# Mutating a nanobody against an RsmF domain

The target was a Lactobacillaceae protein containing the first C-terminal domain of the rRNA methyltransferase RsmF, and the sequence used may cover just one domain of it. The binder was a 116-residue nanobody (VHH). All structures and binding effects described here were computed, and none was measured.

Target sequence: EQLELWQAFSQELVGTDLFASADLKLVGDYLYYSPKTWPRLANLRYLRPGLLLGVFKKKRFEPSYTLALALKPSQVKRVLAVSESEWENYVKGNVLTTVSSQKNGWYLLTCQQKGFAFGKKVNQQIKNFFPKALRFY

Starting design: EVQLQASGGGLVQAGGSLRLSCAASRSISSLLIMGWYRQAPGKQRELVASITILGLIFYPDSVKGRFAISRDNAENTVYLQMNSLKPEDTAVYYCNTLDIAERVFWGQGTQVTVSS

A model of the two together, with the target as the first chain:
Amino acid sequence: EQLELWQAFSQELVGTDLFASADLKLVGDYLYYSPKTWPRLANLRYLRPGLLLGVFKKKRFEPSYTLALALKPSQVKRVLAVSESEWENYVKGNVLTTVSSQKNGWYLLTCQQKGFAFGKKVNQQIKNFFPKALRFY
Amino acid sequence: EVQLQASGGGLVQAGGSLRLSCAASRSISSLLIMGWYRQAPGKQRELVASITILGLIFYPDSVKGRFAISRDNAENTVYLQMNSLKPEDTAVYYCNTLDIAERVFWGQGTQVTVSS
């Protein structure tokens, strides 16, 4: 079930019910968070349908770029800090190489202690999910 | 849903300065990234500055140290201060944004011409 995919992702990333299930909305394959009372997130002004959390692909959940910018790094269990040069490579669409021994899976990437994107760690690589429309050339 | 109006372009001599403005039709506090791009005839559009809602700023090497991007939430406007302009900076400059629903919107361009 799609809810189970979201719950698995959310549990690994933040470990708590930061996004209550009663406040979730599914529009097509897109999952949104639309509560009556917003928790403290980055200074975002939320509009309908709400904060895009991500999209369900064939048996997986892909977190959105908007979620990466909405979370404070202090709310996130799985964070990988990258250098400024690594940040620049990532926003250009490149795969990053990491020596981190942390578990595989989704991470909030930070630069200068600020979240800027999600990346998926697979062994020594961080797969690139930066939005193509925003990539540098 | 978001309309962007870029302005402030013009003709300037090399070494001069210009300040571009990108006014948004709604609060920029709902916009995750604001960016400035430029495109010269026969070339691909390239990023010249971006700023995220968290204040992370990027400049490519070609403009680093000369251009500065800033946000003014009260005016719903993002600025690009361009100093030490070179003829190579001649281009149509565009602003864009990514909103919280991951939708990208582009403004109309403003012409910047730097004479030698």
């Amino acid at each position: 079930e799609q809810l189970e995919l979201w719950q698995a992702f959310s549990q690994e990333l933040v470990g708590t019910d930061l996004f209550a299930s009663a406040d979730l909305k599914l529009v097509g394959d897109y999952l949104y968070y639309s509560p009556k009372t917003w928790p403290r997130l980055a200074n975002l002004r939320y509009l309908r349908p709400g904060l895009l959390l991500g999209v369900f692909k064939k048996k997986r959940f892909e977190p959105s770029y908007t979620l990466a910018l909405a979370l404070k790094p202090s709310q996130v269990k799985r964070v990988l800090a990258v250098s400024e040069s690594e940040w620049e490579n990532y926003v250009k669409g490149n795969v990053l190489t990491t020596v981190s021994s942390q578990k595989n899976g989704w991470y909030l990437l930070t630069c200068q202690q600020k979240g800027f994107a999600f990346g998926k760690k697979v062994n020594q690589q961080i797969k690139n999910f930066f939005p193509k429309a925003l990539r540098f050339y | 849903e978001v309309q962007l109006q870029a302005s402030g372009g013009g003709l300037v001599q090399a070494g001069g300065s210009l300040r571009l403005s990108c006014a948004a039709s709604r609060s920029i506090s709902s916009l995750l990234i604001m960016g400035w791009y430029r495109q010269a005839p026969g070339k691909q559009r390239e990023l010249v500055a971006s700023i995220t809602i968290l204040g992370l700023i990027f400049y490519p090497d070609s403009v680093k140290g000369r251009f500065a991007i800033s946000r003014d939430n009260a005016e719903n406007t993002v600025y690009l201060q361009m100093n030490s302009l070179k003829p190579e900076d001649t281009a149509v400059y565009y602003c864009n944004t990514l909103d919280i629903a991951e939708r990208v919107f582009w403004g109309q361009g403003t012409q910047v011409t730097v004479s030698s």

Residues are numbered sequentially along each chain, without an antibody numbering scheme.

In the starting model, all three binding loops met the target. CDR1 and CDR3 gathered around a helical patch formed by target Tyr65, Thr66 and Leu69. CDR2 reached target Leu44 and Leu69 as well as Trp87 and Glu88 on another helix, while the binder's framework Leu47 rested against target Phe136. This design was the first lead, and each round was compared with the current lead.

Round 1. F58K/E102Y/V104L changed binder Phe58, which lay against target Trp87, Glu88 and Phe136; Glu102, which touched target Ser64, Tyr65 and Thr66; and Val104, which grazed target Ala133. Predicted affinity fell. The variant could not be placed reliably on the target, so there were no contacts to explain the loss.

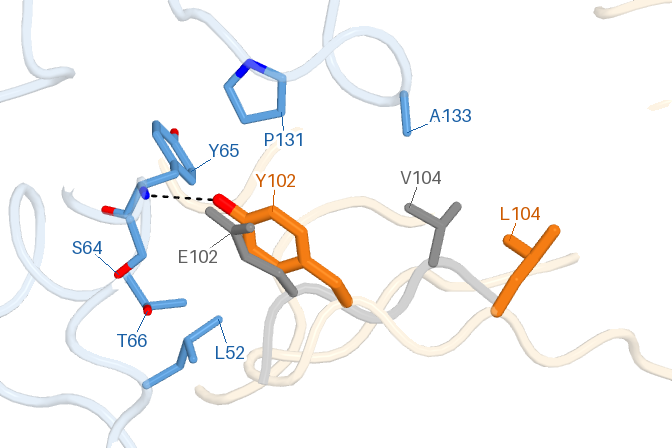
E102Y and V104L near target Tyr65, Thr66 and Ala133, with old side chains in gray, new ones in orange and target residues in blue. Dashes in these pictures mark polar contacts in a single prediction; the text counts only contacts that most of the models share.

Round 2. In S27Y/I33M/L54I, binder Ser27 had no lasting contact, while Ile33 touched target Tyr65 and Leu54 touched target Leu69. The combination was predicted to be deleterious. Its binding position was uncertain, and no single mutation could be blamed.

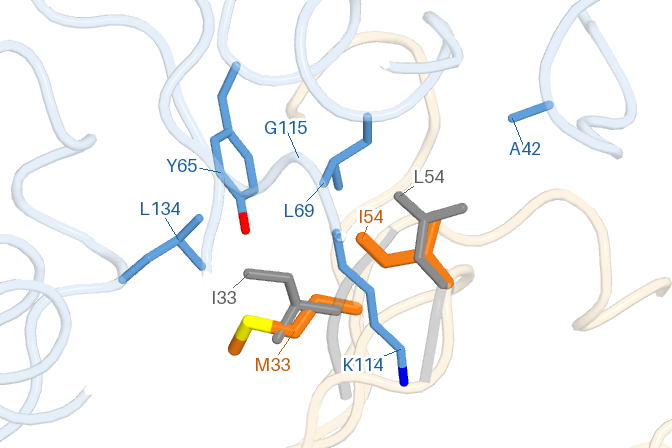
L54I and I33M with target Ala42, Tyr65, Leu69 and Lys114.

Round 3. G55T added a side chain to a CDR2 glycine that only brushed target Lys114. Predicted affinity dropped, and no dependable model of the complex emerged. Glycine allows backbone shapes that threonine resists, which may have mattered in this loop.

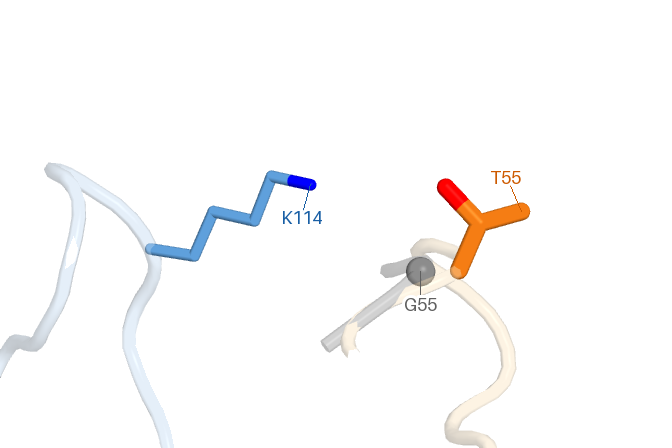
G55T beside target Lys114, with the variant laid onto the earlier design's pose.

Round 4. L54F/L56I/E102R replaced binder Leu54, next to target Leu69; Leu56, against target Trp87 and Phe116; and Glu102, which hydrogen-bonded to the backbone of target Tyr65. Together they lowered predicted affinity. Size, branching and charge had all changed, and without a trustworthy pose the cause stayed open.

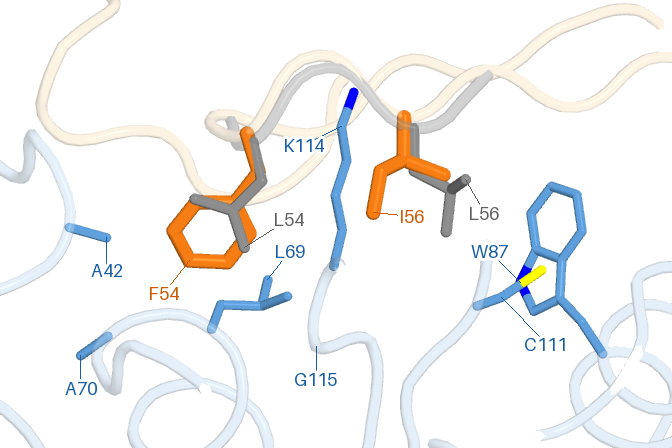
L54F and L56I near target Leu69, Trp87 and Lys114, with the variant laid onto the earlier design's pose.

Round 5. L54I, alone this time, altered the CDR2 leucine that touched target Leu69. The mutation was predicted to be deleterious, and the binder's placement was unclear. Leucine and isoleucine are isomers, so the position of the branch probably mattered more than hydrophobicity.

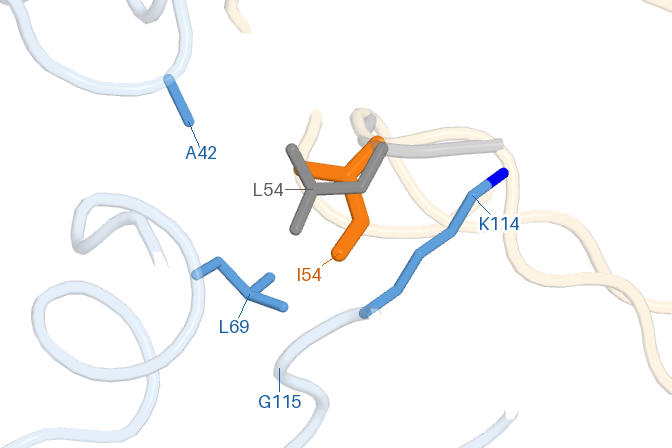
L54I with target Ala42, Leu69, Lys114 and Gly115.

Round 6. S29E/A101P/V104A involved binder Ser29 and Ala101, neither in regular contact with the target, and Val104, at the edge of target Ala133. Predicted affinity fell, leaving no reliable pose to inspect. Proline might have constrained CDR3, but its effect was not isolated.

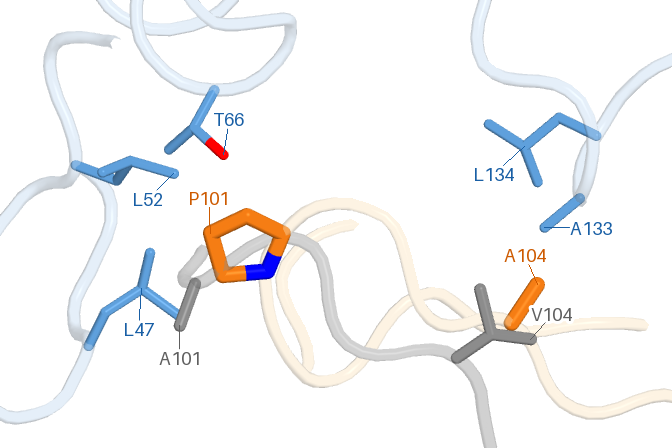
A101P and V104A near target Leu47, Leu52 and Ala133.

Round 7. L32H/T52V/F58I changed binder Leu32, which sat against target Thr66 and Leu69; Thr52, which had no consistent partner; and Phe58, beside target Trp87, Glu88 and Phe136. The set was predicted to be deleterious. The model did not settle on a binding mode, so lost hydrophobic contact was only a possible explanation.

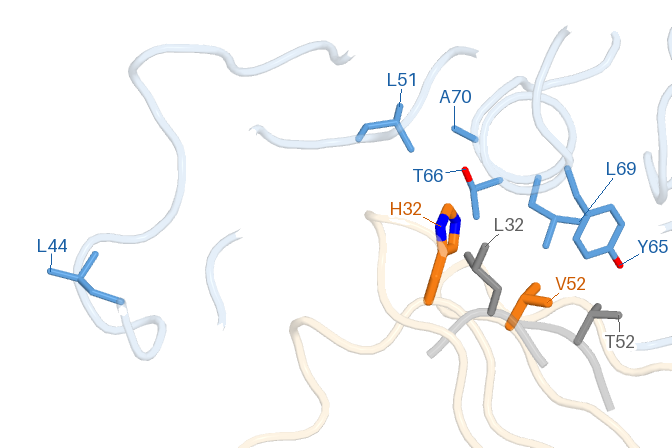
L32H and T52V with target Leu44, Thr66, Leu69 and Ala70.

Round 8. E102I put a hydrocarbon side chain in place of the CDR3 glutamate that hydrogen-bonded to the backbone of target Tyr65. Predicted affinity declined, and the starting design remained the current lead. Isoleucine's side chain cannot make that bond, although the pose was too uncertain to confirm this as the cause.

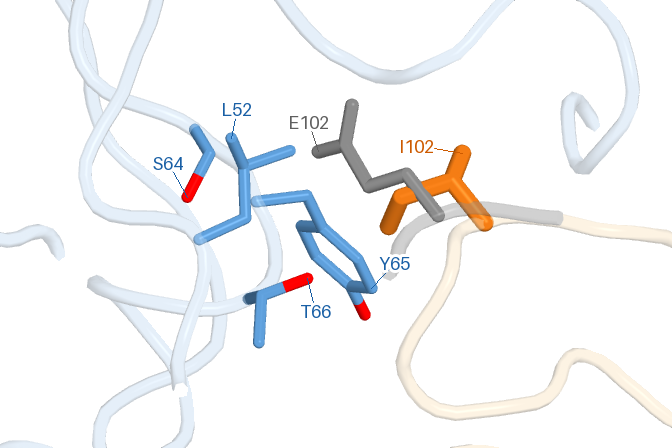
E102I beside target Leu52, Ser64, Tyr65 and Thr66.

Round 9. L32M exchanged the CDR1 leucine on target Thr66 and Leu69 for a longer, unbranched residue. Predicted affinity rose sharply, and the variant became the current lead. Met32 touched target Leu44, Leu69 and Ala70. Elsewhere, binder Thr52 met target Leu69, and binder Ile100 gained contact with target Leu51 and a backbone-to-backbone hydrogen bond with Leu52, while binder Ile33 left target Tyr65. Flexible methionine probably fitted this hydrophobic patch better and let the neighboring loops settle in.

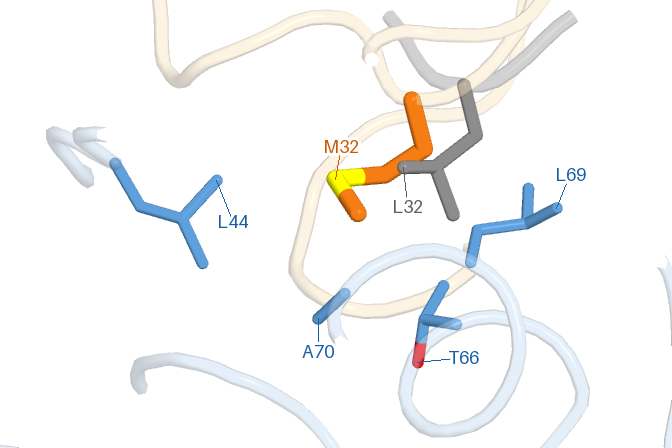
L32M among target Leu44, Thr66, Leu69 and Ala70.

Round 10. S27D placed a negative charge at a CDR1 serine with no persistent target contact. It was predicted to be neutral and was not kept. Asp27 touched target Arg45, but no salt bridge appeared, which may be why the opposite charges brought no clear benefit.

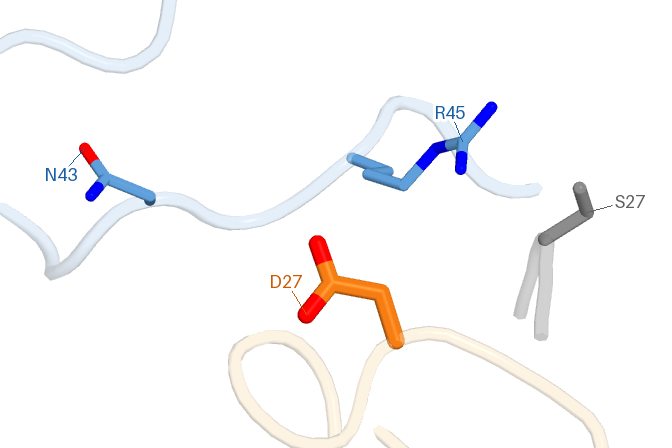
S27D near target Asn43 and Arg45, with the old binder laid onto the new pose.

Round 11. E102N shortened and neutralized binder Glu102, which now touched target Leu52, Tyr65 and Thr66 and hydrogen-bonded to the backbone of the latter two. Predicted affinity held about level, so the current lead stayed. Asn102 kept contact with target Leu52 and Thr66 but lost the hydrogen bonds, suggesting that they were dispensable in this background.

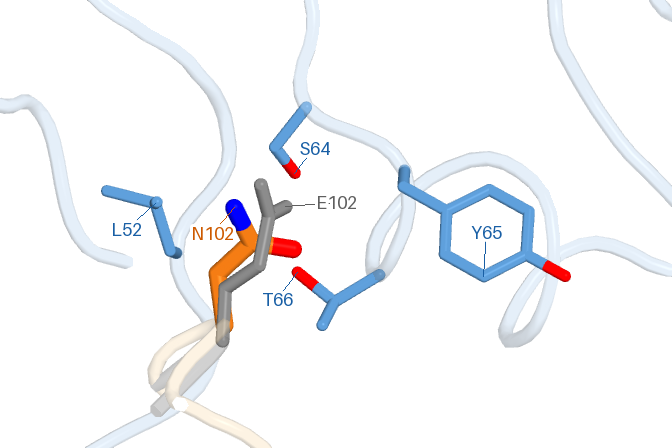
E102N with target Leu52, Ser64, Tyr65 and Thr66.

Round 12. I33N/L56E/L98H made three hydrophobic binder positions polar. Ile33 had touched target Leu69; Leu56, target Trp87, Gln112 and Lys114; and Leu98, target Tyr65, Thr66 and Leu134. The trio was predicted to be deleterious. Asn33 hydrogen-bonded to target Tyr65, but Glu56 retained only target Lys114 and His98 only target Tyr65. Binder Asp61 also ended up near the like-charged target Glu84. The new polar interactions probably failed to repay the lost hydrophobic contact.

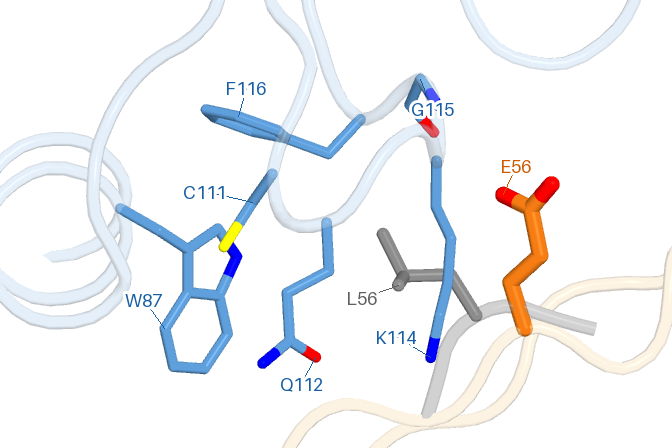
L56E near target Trp87, Gln112 and Lys114.

Round 13. I100M changed the CDR3 isoleucine lying among target Trp38, Leu44, Gly50 and Leu51, its backbone bonded to that of target Leu52. Predicted affinity rose, and the mutation joined L32M in the current lead. Met100 kept those contacts, reached target Tyr46 and Leu47, and made a backbone hydrogen bond to target Thr66. In CDR1, Ser29 paired its backbone with that of target Arg45, and Ser30 met target Leu47. The longer side chain seems to have filled this hydrophobic pocket more completely.

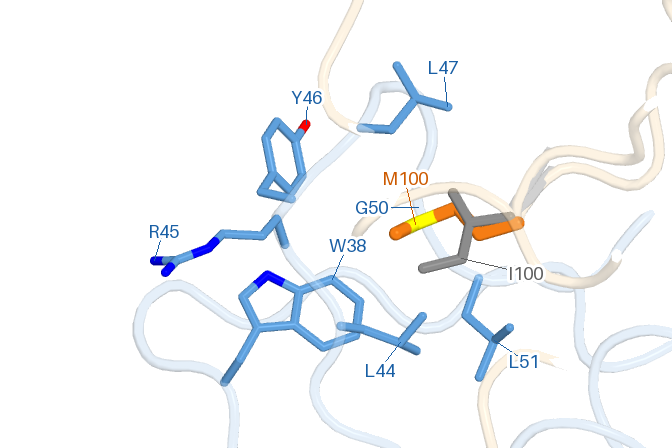
I100M among target Trp38, Leu44, Tyr46, Leu47 and Leu51.

Round 14. L54N/L98E/M100E replaced binder Leu54, now against target Ala42 and Lys72; Leu98, on target Tyr65, Thr66 and Leu134; and Met100 in its pocket. Predicted affinity fell. Asn54 and Glu98 made hydrogen bonds to target Gly115 and Tyr65, respectively. Glu100 kept its backbone bonds but touched only Tyr46 and Leu51 of the target pocket, and binder Ser29 and Ser30 lost their contacts. Putting charge into hydrophobic surroundings was a likely cost, though the mutations were not tested separately.

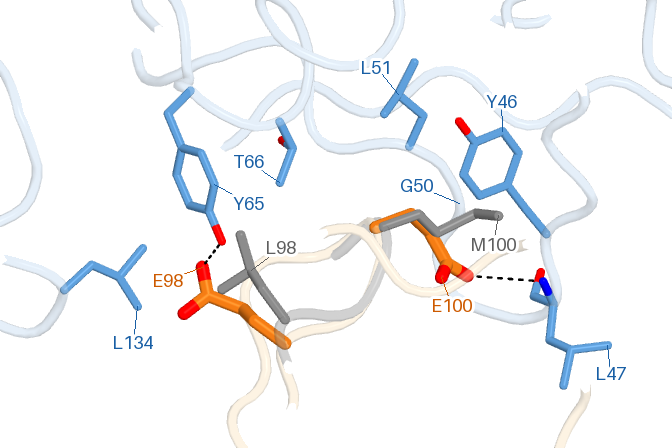
M100E and L98E with target Tyr46, Leu51, Tyr65 and Leu134.

Round 15. F58V removed the CDR2 aromatic ring that lay against target Trp87 and Glu88. The change was predicted to be neutral and was left behind. Val58 kept only target Trp87, and binder Ser29 and Ser30 disengaged. Gains elsewhere may have compensated: binder Ile33 met target Tyr65, binder Leu47 met target Trp87, and the backbone of binder Ile57 bonded to target Gln112.

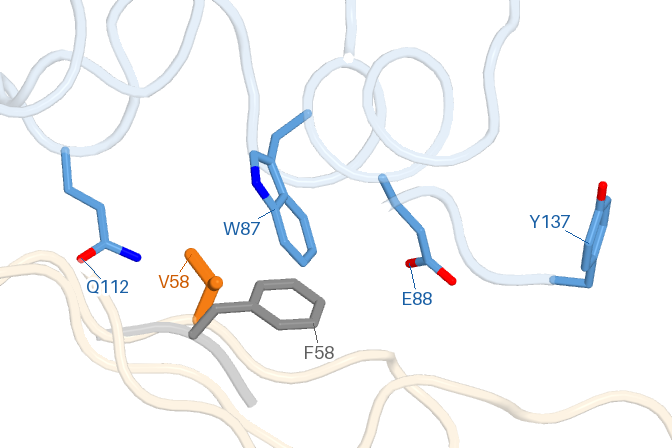
F58V beside target Trp87, Glu88 and Gln112.

Round 16. I28L/I57K/F58R altered binder Ile28, which had no stable contact; Ile57, which skimmed target Trp87 and Gln112; and Phe58, on target Trp87 and Glu88. The set was predicted to be beneficial, and all three entered the current lead. Arg58 preserved the ring's contacts and added a salt bridge to target Glu88, while Leu28 and Lys57 made little or no contact. Binder Ser29 and Ser30 gained hydrogen bonds to the target backbone at Asn43 and Arg45, although binder Ile53 lost target Ala42 and Gly55 lost its bond to target Lys114. The salt bridge is a plausible explanation, but F58R was never tested alone.

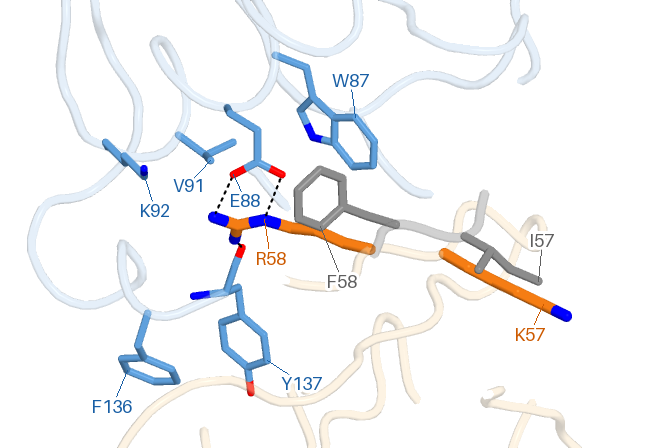
F58R and I57K near target Trp87, Glu88, Val91 and Lys92.

The best design overall came from round 16 and carried I28L/L32M/I57K/F58R/I100M. Its predicted affinity was far above that of the start, and its interface was modelled with confidence.

Final design: EVQLQASGGGLVQAGGSLRLSCAASRSLSSLMIMGWYRQAPGKQRELVASITILGLKRYPDSVKGRFAISRDNAENTVYLQMNSLKPEDTAVYYCNTLDMAERVFWGQGTQVTVSS

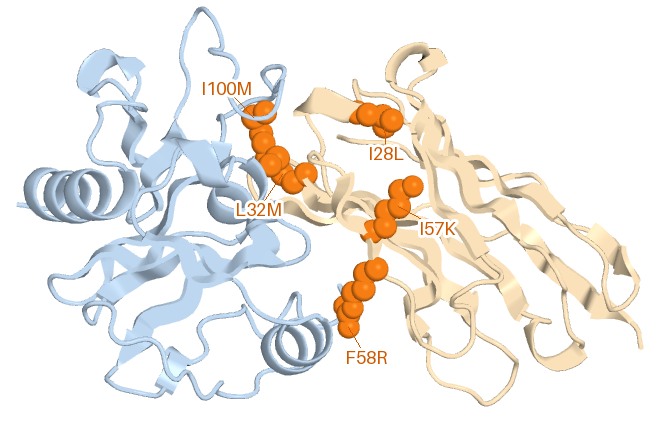
The whole final complex, with the target in pale blue, the binder in pale orange and side chains that differ from the start as orange spheres.

The predictions favored long, flexible hydrophobic side chains at binder positions 32 and 100. Methionine suited both the patch around target Leu44, Leu69 and Ala70 and the pocket lined by target Trp38, Tyr46, Leu47 and Leu51, and each gain was shown by a single mutation. Around them, the favored design kept Ile33, Leu54, Leu56 and Leu98, with backbone pairing from binder Ser29 to target Arg45 and from binder Met100 to target Leu52.

At position 58, valine was tolerated, while arginine facing target Glu88 was part of a combination predicted to be beneficial. Position 102 accepted glutamate or asparagine once Met32 was present. The predictions argued against making several hydrophobic contact positions polar or charged at once, even when new hydrogen bonds formed. At least in the starting design, they also disfavored isoleucine at 54 or 102 and threonine in place of Gly55.